Student: Which surface of the target, a DUF488 domain-containing protein, does this nanobody cover?

The target: MVNFKTIGYGGRDSNSLIKALKEMNAEAVIDVRHKPYCGWNRDFCGEVLKDKLAAEGIDYLWISDLGNMSRDINKIKLVNEARGIEKVLSVATQYEYDTVVLLCAEADEKKCHRSYVRDKLAAAVNLPSFHPV

The starting nanobody: QVQLQESGGGSVQAGGSLRLSCVASGSASKIDLMDWYRQAPGKQRELVAGITQAGRTPYGDFVKGRFTISRDNAKNTVYLQMDSLKPEDTAVYYCAAINLDEWDPDGTYWGHGTQVTVSS

A model of the two together, with the target as the first chain:
């Protein structure tokens, strides 16, 4: 059964992010940022991050459906929660990922929607009607 | 937006080999995943092989050991090496490219298919 974890790149460089992902046994990183852009470090822009992770044997996928459109952390509003959840579960099943790590910017998990997304994915994977694409 | 062109299909005798190619053009930078599917007459389309950028390669159960998928990311091309072909492999083989932002009909791009025919 696929295992979901979370990580933020805040306070890290790309080497320390990759080290942490390897320690977590990450096989795929799901970028849940609304936009996969980082103005202070190009290495965390989606296109660059994708290539860096692939070189380390880690897939990177940006799923904007799981991006948070709200600026208020107490009022999470994802772009399309149901569709985003379905996409993650479908790729995890088809490509046989055991460990998937959800990524966003904030170092502090309490300031980001990623744990909300992790909990939704964990609940959905236990449903009897769960089917891959 | 994205256009997929399969090539390499044809007719072979059982035990023979074919190599399929699929080239993506257009907005190819939006492609997350590239796969091979096949469809025989009267059957549903089924996954033959998939490949991720990090090199994960799931295969359909019917394939194990006989086919090998590979990818050249610089050329936006996937290949399917098909060895030890059986008559049951006769089908139209489709390349698929998946953009997860537009998943399902709008996020999956399909080629027109290439016929593979394996005679006894």
């Amino acid at each position: 059964m696929v295992n979901f974890k979370t990580i933020g790149y805040g306070g890290r460089d790309s080497n320390s992010l990759i080290k942490a992902l390897k320690e977590m046994n990450a096989e795929a990183v799901i970028d849940v940022r609304h936009k996969p852009y980082c103005g202070w470090n190009r290495d965390f822009c989606g296109e660059v991050l994708k290539d860096k992770l692939a070189a380390e044997g880690i897939d990177y996928l940006w799923i904007s459906d799981l991006g948070n459109m709200s600026r208020d952390i107490n009022k999470i509003k994802l772009v399309n929660e149901a569709r985003g959840i379905e996409k993650v579960l479908s790729v995890a099943t088809q490509y046989e990922y055991d460990t998937v790590v959800l990524l966003c910017a904030e170092a502090d998990e309490k300031k980001c929607h990623r744990s909300y997304v992790r909990d939704k994915l964990a609940a959905a994977v236990n449903l009897p009607s769960f089917h891959p694409v | 937006q994205v256009q997929l062109q399969e090539s390499g299909g044809g007719s072979v005798q059982a035990g023979g080999s074919l190599r399929l190619s699929c080239v993506a053009s257009g907005s190819a930078s939006k492609i997350d995943l590239m796969d091979w599917y096949r469809q025989a007459p009267g059957k549903q389309r089924e996954l033959v092989a998939g490949i991720t950028q990090a090199g994960r390669t799931p295969y359909g159960d019917f394939v194990k050991g006989r086919f090998t998928i590979s990818r050249d990311n610089a050329k936006n091309t996937v290949y399917l090496q098909m060895d030890s072909l059986k008559p049951e492999d006769t089908a139209v083989y489709y390349c698929a490219a998946i953009n997860l932002d537009e998943w399902d009909p709008d996020g999956t791009y399909w080629g027109h298919g290439t016929q593979v025919t394996v005679s006894s």

Tutor: It covers a strand running from Asp59 to Ile63, the neighboring helices and nearby loops. All structures and binding effects here are calculated, not measured. Numbering is sequential along each chain, with no antibody scheme. Mutations are always in the binder, and the residues they touch are the target's.

Student: What does Asp101Ser/Gly107Tyr do in CDR3? Asp101 rests on target Trp62 and hydrogen-bonds to Ser64, while Gly107 has no lasting contact.

Tutor: Computed binding is essentially unchanged, so the start remains the baseline. Ser101 holds both partners, Ser64 through a backbone bond. Tyr107 meets target Lys87 and binder Trp103 bonds to Arg83, without net benefit.

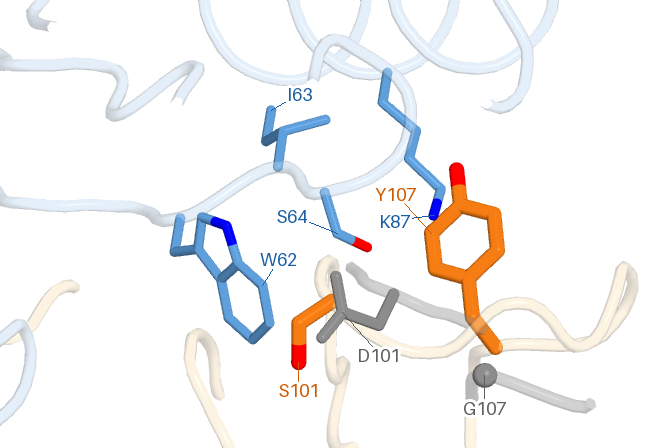
Asp101Ser/Gly107Tyr near target Trp62, Ser64 and Lys87, with old side chains gray, new ones orange and target residues blue. Each close-up shows one of several predicted models, with close polar atoms joined by dashes; some don't hold up in repeat predictions, and the text doesn't count them.

Student: And Asp35Ile/Ala54Asn? Asp35 in CDR1 hydrogen-bonds to target Gln94 and Tyr95. Ala54 in CDR2 lies against Gly57 through Asp59, with a backbone bond to Asp59.

Tutor: Computed binding drops sharply, and no reliable pose emerges. Isoleucine cannot make aspartate's hydrogen bonds, and asparagine may crowd the strand.

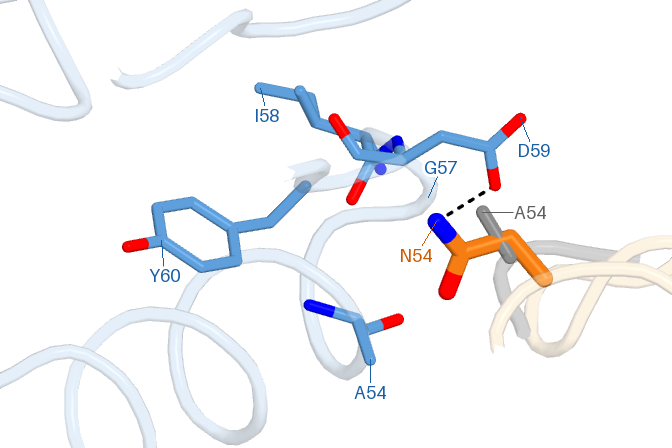
Ala54Asn beside target Gly57, Ile58 and Asp59.

Student: What about Leu33Lys/Arg56Asn? Leu33 leans on target Tyr95. Arg56 forms a salt bridge with Glu27, bonds to the backbone of Tyr95 and Glu96, and touches Tyr97.

Tutor: The calculation strongly disfavors it and leaves the pose uncertain. Asparagine lacks arginine's reach and charge, though the lysine may also contribute.

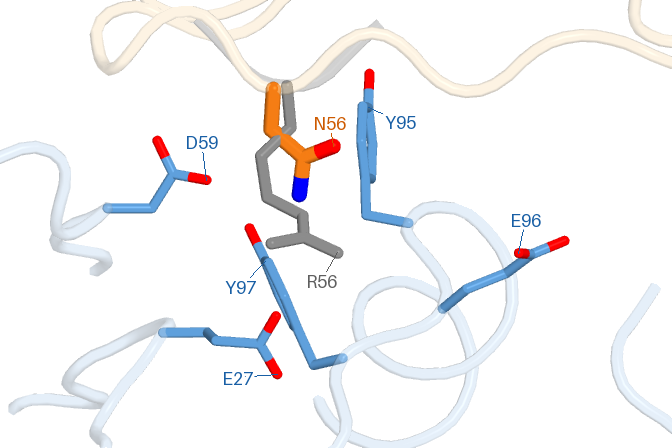
Arg56Asn with target Glu27, Tyr95, Glu96 and Tyr97.

Student: Gln53 touches target Lys50 and Ala54 and bonds to Asp51 and Asp59. How does Gln53Asn/Ala54Thr fare, also replacing the alanine on the strand?

Tutor: It is expected to reduce affinity. Thr54 adds a hydrogen bond to Asp59, but Asn53 only grazes Lys50 and Asp59, perhaps because it is too short.

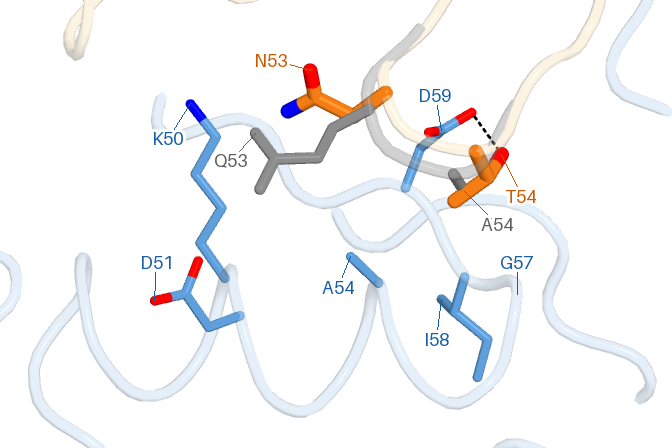
Gln53Asn/Ala54Thr near target Lys50, Asp51 and Asp59.

Student: In Pro58Ala/Asp104Thr, the proline sits against target Tyr95 and the aspartate has no stable partner. What happens?

Tutor: Computed binding goes up, and this mutant becomes the baseline. Ala58 touches both Gln94 and Tyr95, while Thr104 stays free. Binder Ile51 gains a backbone bond to Tyr95 and Leu33 reaches Val91, although Gln53 and Leu100 shed some contacts. Removing the rigid proline may let CDR2 settle, but neither mutation is tested alone.

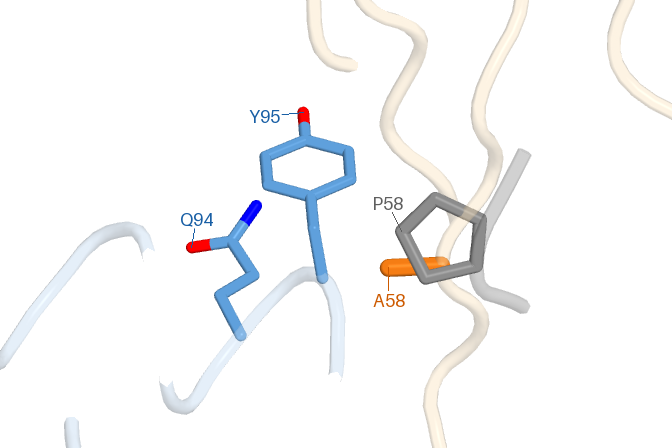
Pro58Ala beside target Gln94 and Tyr95.

Student: What of Asp35Glu/Gly50Ala/Leu100Lys? Asp35 bonds to target Gln94 and Tyr95, Gly50 skims Tyr95, and Leu100 touches Leu61 with a backbone bond to Lys87.

Tutor: It is far inferior by the score. Ala50 meets Tyr95, but Glu35 loses its hydrogen bonds, and Lys100 keeps only Leu61. Aspartate's length may matter as much as its charge.

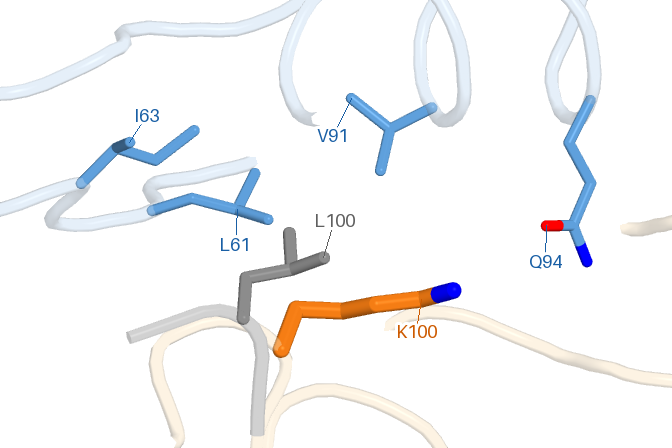
Leu100Lys near target Leu61, Ile63 and Val91.

Student: And Asp35Glu/Arg56Tyr/Thr57Trp? It alters those same aspartate bonds, the bridge to target Glu27, and a threonine that brushes Tyr95.

Tutor: A large loss of affinity is expected, with no dependable pose. Tyrosine cannot form the salt bridge, but the three effects cannot be separated.

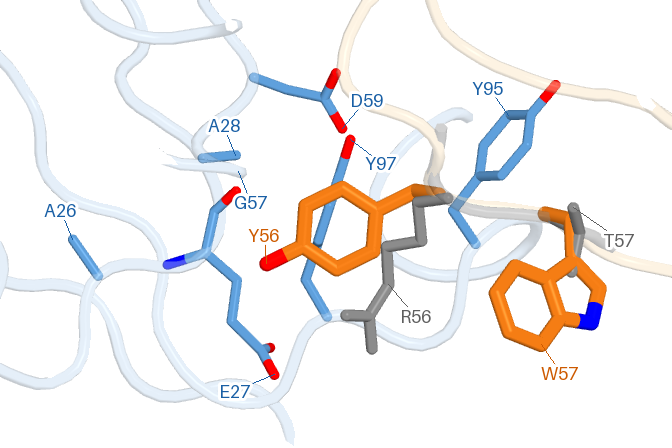
Arg56Tyr/Thr57Trp overlaid on the baseline pose, near target Glu27, Tyr95 and Tyr97.

Student: How about Ile51Ser/Ala54Gly/Arg56Lys? Ile51 has its backbone bond to target Tyr95, Ala54 fits against the strand, and Arg56 pairs with Glu27.

Tutor: Computed binding goes down. Ser51 and Gly54 keep their backbone bonds, but glycine loses the packing. Lys56 retains the salt bridge without bonding to the Tyr95 and Glu96 backbone, suggesting that arginine's branched tip offers more than charge.

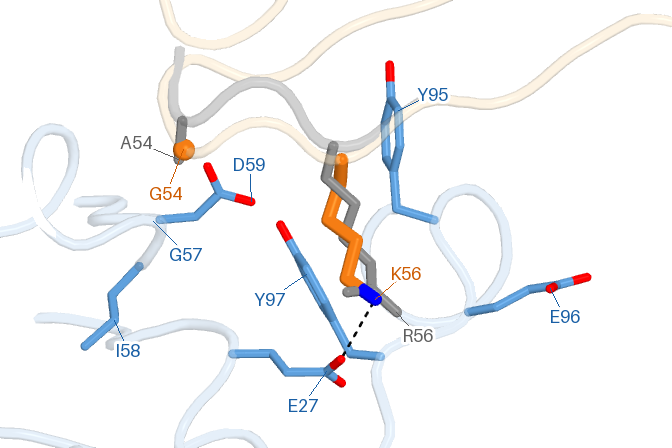
Ala54Gly/Arg56Lys with target Glu27, Asp59, Tyr95 and Glu96.

Student: Leu33 touches target Val91 and Tyr95, and Gly50 hardly reaches Tyr95. What does Leu33Met/Gly50Met do?

Tutor: The calculation disfavors it. Met33 adds Leu61, and Met50 lies on Gln94 and Tyr95. However, binder Asp35 and Leu47 lose Gln94, and Ile51 loses its bond. The added bulk may displace its neighbors.

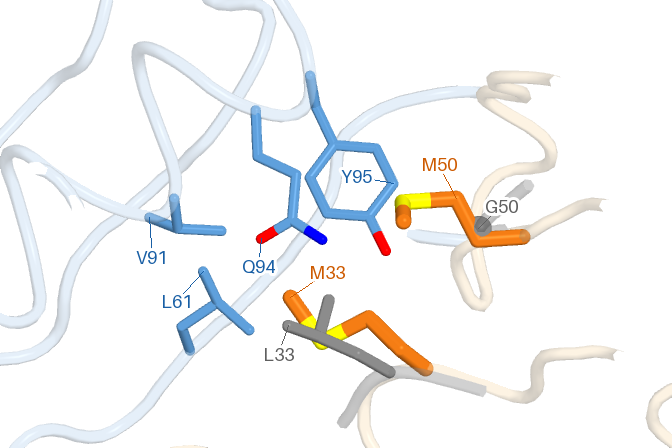
Leu33Met/Gly50Met against target Leu61, Val91, Gln94 and Tyr95.

Student: And Gly50Met/Arg56Tyr, replacing the glycine near target Tyr95 and the arginine paired with Glu27?

Tutor: Computed binding falls steeply, and the binder cannot be placed with confidence. The previous mutant kept a pose with Met50, which points toward the lost arginine.

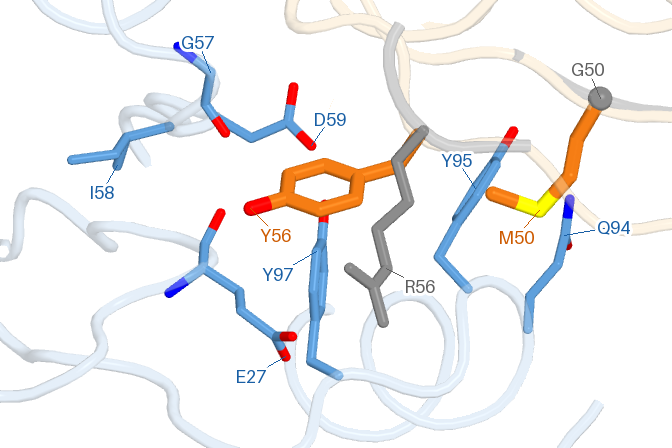
Gly50Met/Arg56Tyr overlaid on the baseline pose, near target Glu27, Gln94 and Tyr95.

Student: What about Ile31Phe/Leu33Val/Gly50Arg? Ile31 makes a backbone bond to target Lys50, Leu33 touches Val91 and Tyr95, and Gly50 skims Tyr95.

Tutor: This mutant is inferior by the score. The pose moves, Phe31 loses contact, and Val33 keeps only Tyr95. Arg50 presses on that tyrosine while Asp35 loses its bonds, again suggesting crowding.

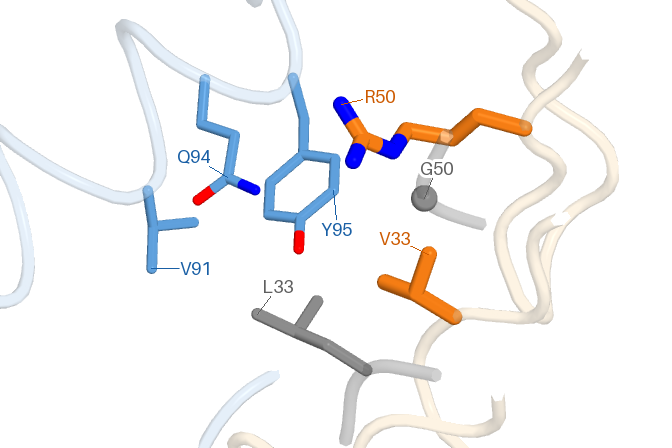
Leu33Val/Gly50Arg near target Val91, Gln94 and Tyr95.

Student: Gln53 now bonds to target Lys50 and Asp51, Arg56 bridges to Glu27, and Thr57 brushes Tyr95. How does Gln53Asp/Arg56Leu/Thr57Asn do?

Tutor: It is expected to reduce affinity greatly. Asp53 and Asn57 make only faint contact, and Leu56 keeps just Tyr97. Hydrophobic packing apparently cannot replace the polar bonds.

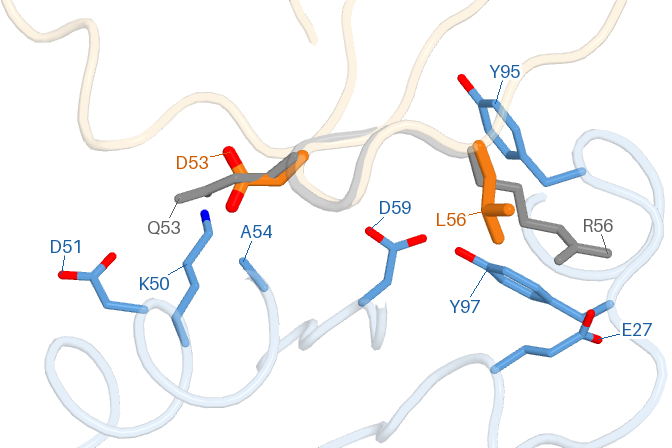
Gln53Asp/Arg56Leu near target Glu27, Lys50, Asp51 and Tyr97.

Student: And Thr52Asp/Ala54Gln/Arg56Leu? Thr52 hydrogen-bonds to target Asp59 and touches Tyr95, Ala54 adjoins Asp59, and Arg56 holds Glu27.

Tutor: The calculation heavily disfavors it and gives no trustworthy pose. Besides losing the salt bridge, it probably sets one negative charge against another at Asp59.

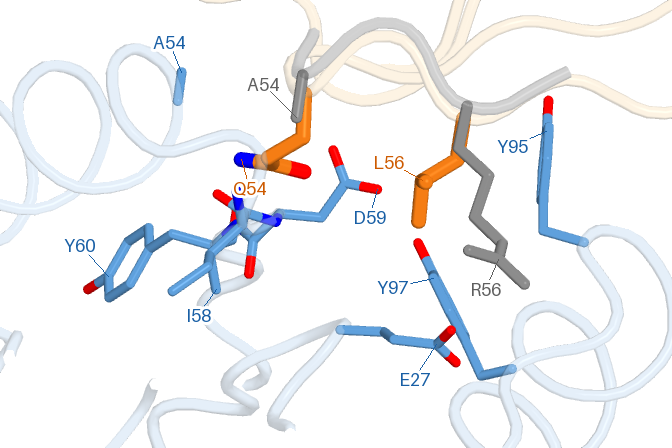
Ala54Gln/Arg56Leu overlaid on the baseline pose, near target Glu27, Asp59 and Tyr97.

Student: What does Leu33Asn/Asp101Ser/Trp103Thr do? Leu33 touches target Val91 and Tyr95, Asp101 rests on Trp62, and Trp103 has no lasting contact.

Tutor: It is expected to enhance affinity and becomes the baseline. Asn33 keeps Tyr95, while Ser101, Glu102 and Thr103 gain backbone bonds to target Ser64, Lys87 and Arg83, respectively. CDR3 may seat better, although Asp101Ser brought no gain alongside Gly107Tyr, and no single mutation can be credited.

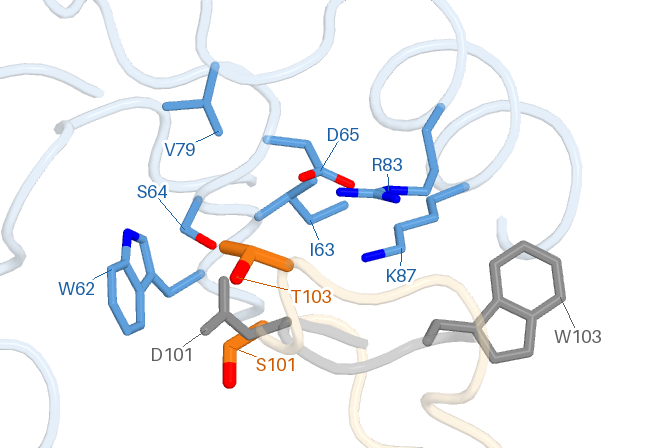
Asp101Ser/Trp103Thr near target Trp62, Ser64, Arg83 and Lys87.

Student: How about Arg56Glu/Leu100Phe/Ser101Ala? Arg56 pairs with target Glu27, Leu100 touches Leu61 and Lys87, and Ser101 meets Trp62 and Ser64.

Tutor: Computed binding plunges, leaving no credible pose. Glu56 would likely repel Glu27, which obscures the effect of the CDR3 mutations.

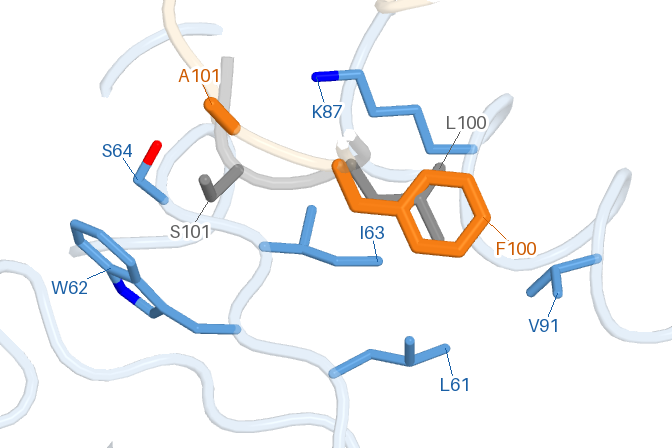
Leu100Phe/Ser101Ala overlaid on the baseline pose, near target Leu61, Trp62 and Lys87.

Student: And Asp32Glu/Ile51Leu/Pro105Met? Asp32 now forms a salt bridge with target Lys50 and touches Leu61, Ile51 bonds to Tyr95, and Pro105 grazes Arg83.

Tutor: By the score it is much inferior. Met105 reaches Lys87, but Glu32 touches Lys50 without the bridge, and Leu51 loses its bond. Binder Asn33 also leaves Tyr95, so this patch seems sensitive to side-chain shape.

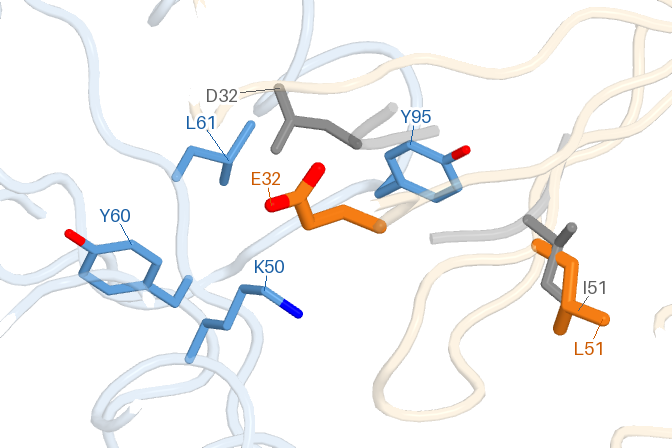
Asp32Glu/Ile51Leu near target Lys50, Leu61 and Tyr95.

Student: In Ile31Leu/Leu100Ala, Ile31 only brushes target Lys50, while Leu100 lies on Leu61 and Lys87. What follows?

Tutor: Computed binding goes down. Leu31 gains a backbone bond to Lys50. Ala100 keeps Leu61 and its backbone bond to Lys87 but no longer packs against that lysine, plausibly because it is too small.

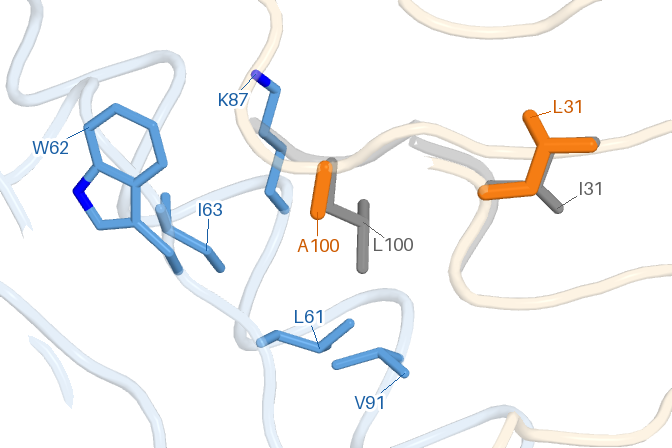
Ile31Leu/Leu100Ala with target Leu61, Ile63 and Lys87.

Student: What about Thr52Asp/Glu102His/Thr103Ser? These residues bond to target Asp59, Lys87 and Arg83, respectively.

Tutor: It is strongly disfavored by the calculation, and its pose is unresolved. Both Thr52Asp mutants fare this way, consistent with repulsion from Asp59, though neither isolates it.

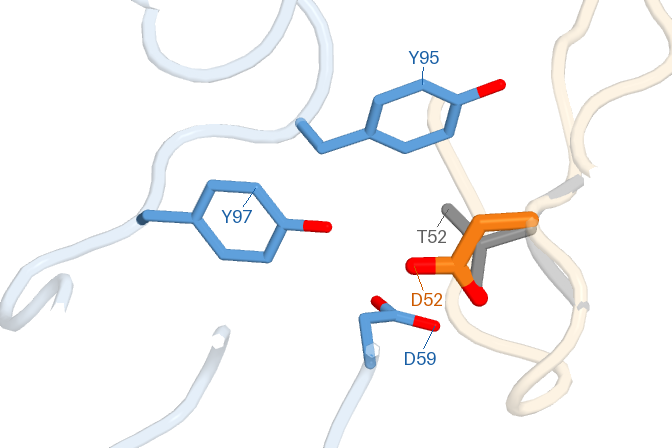
Thr52Asp overlaid on the baseline pose, near target Asp59, Tyr95 and Tyr97.

Student: Which design is best overall?

Tutor: The one carrying Leu33Asn/Pro58Ala/Asp101Ser/Trp103Thr/Asp104Thr. It is far superior to the start by the score, with a confidently predicted interface.

Its sequence: QVQLQESGGGSVQAGGSLRLSCVASGSASKIDNMDWYRQAPGKQRELVAGITQAGRTAYGDFVKGRFTISRDNAKNTVYLQMDSLKPEDTAVYYCAAINLSETTPDGTYWGHGTQVTVSS

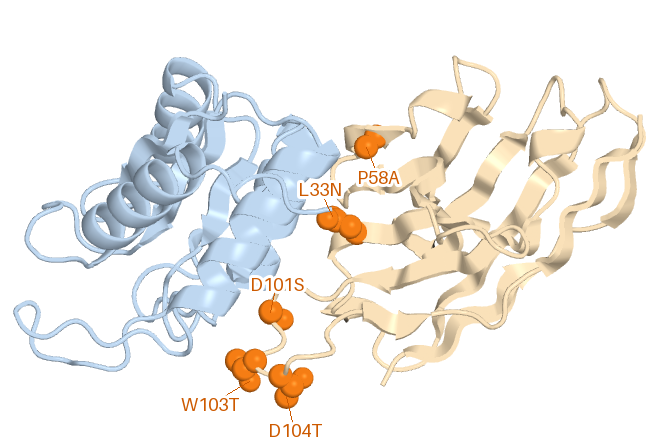
The final complex, target pale blue and binder pale orange, with side chains that differ from the start as orange spheres.

Student: So what does this target want from a binder?

Tutor: The predictions favor arginine at binder position 56 for target Glu27 and the backbone around Tyr95, and short acids at 32 and 35 for Lys50 and for Gln94 and Tyr95. They favor Thr52 and a compact Ala54 against Asp59, glutamine's reach at 53, and little bulk at 50 and 58. In CDR3, they favor Leu100 against Leu61 and Lys87, followed by backbone bonds to Ser64, Lys87 and Arg83. They disfavor replacing Arg56, lengthening either acid, filling position 50, and placing negative charge beside Glu27 or Asp59. Since every mutant combines mutations, each single-position preference is an inference.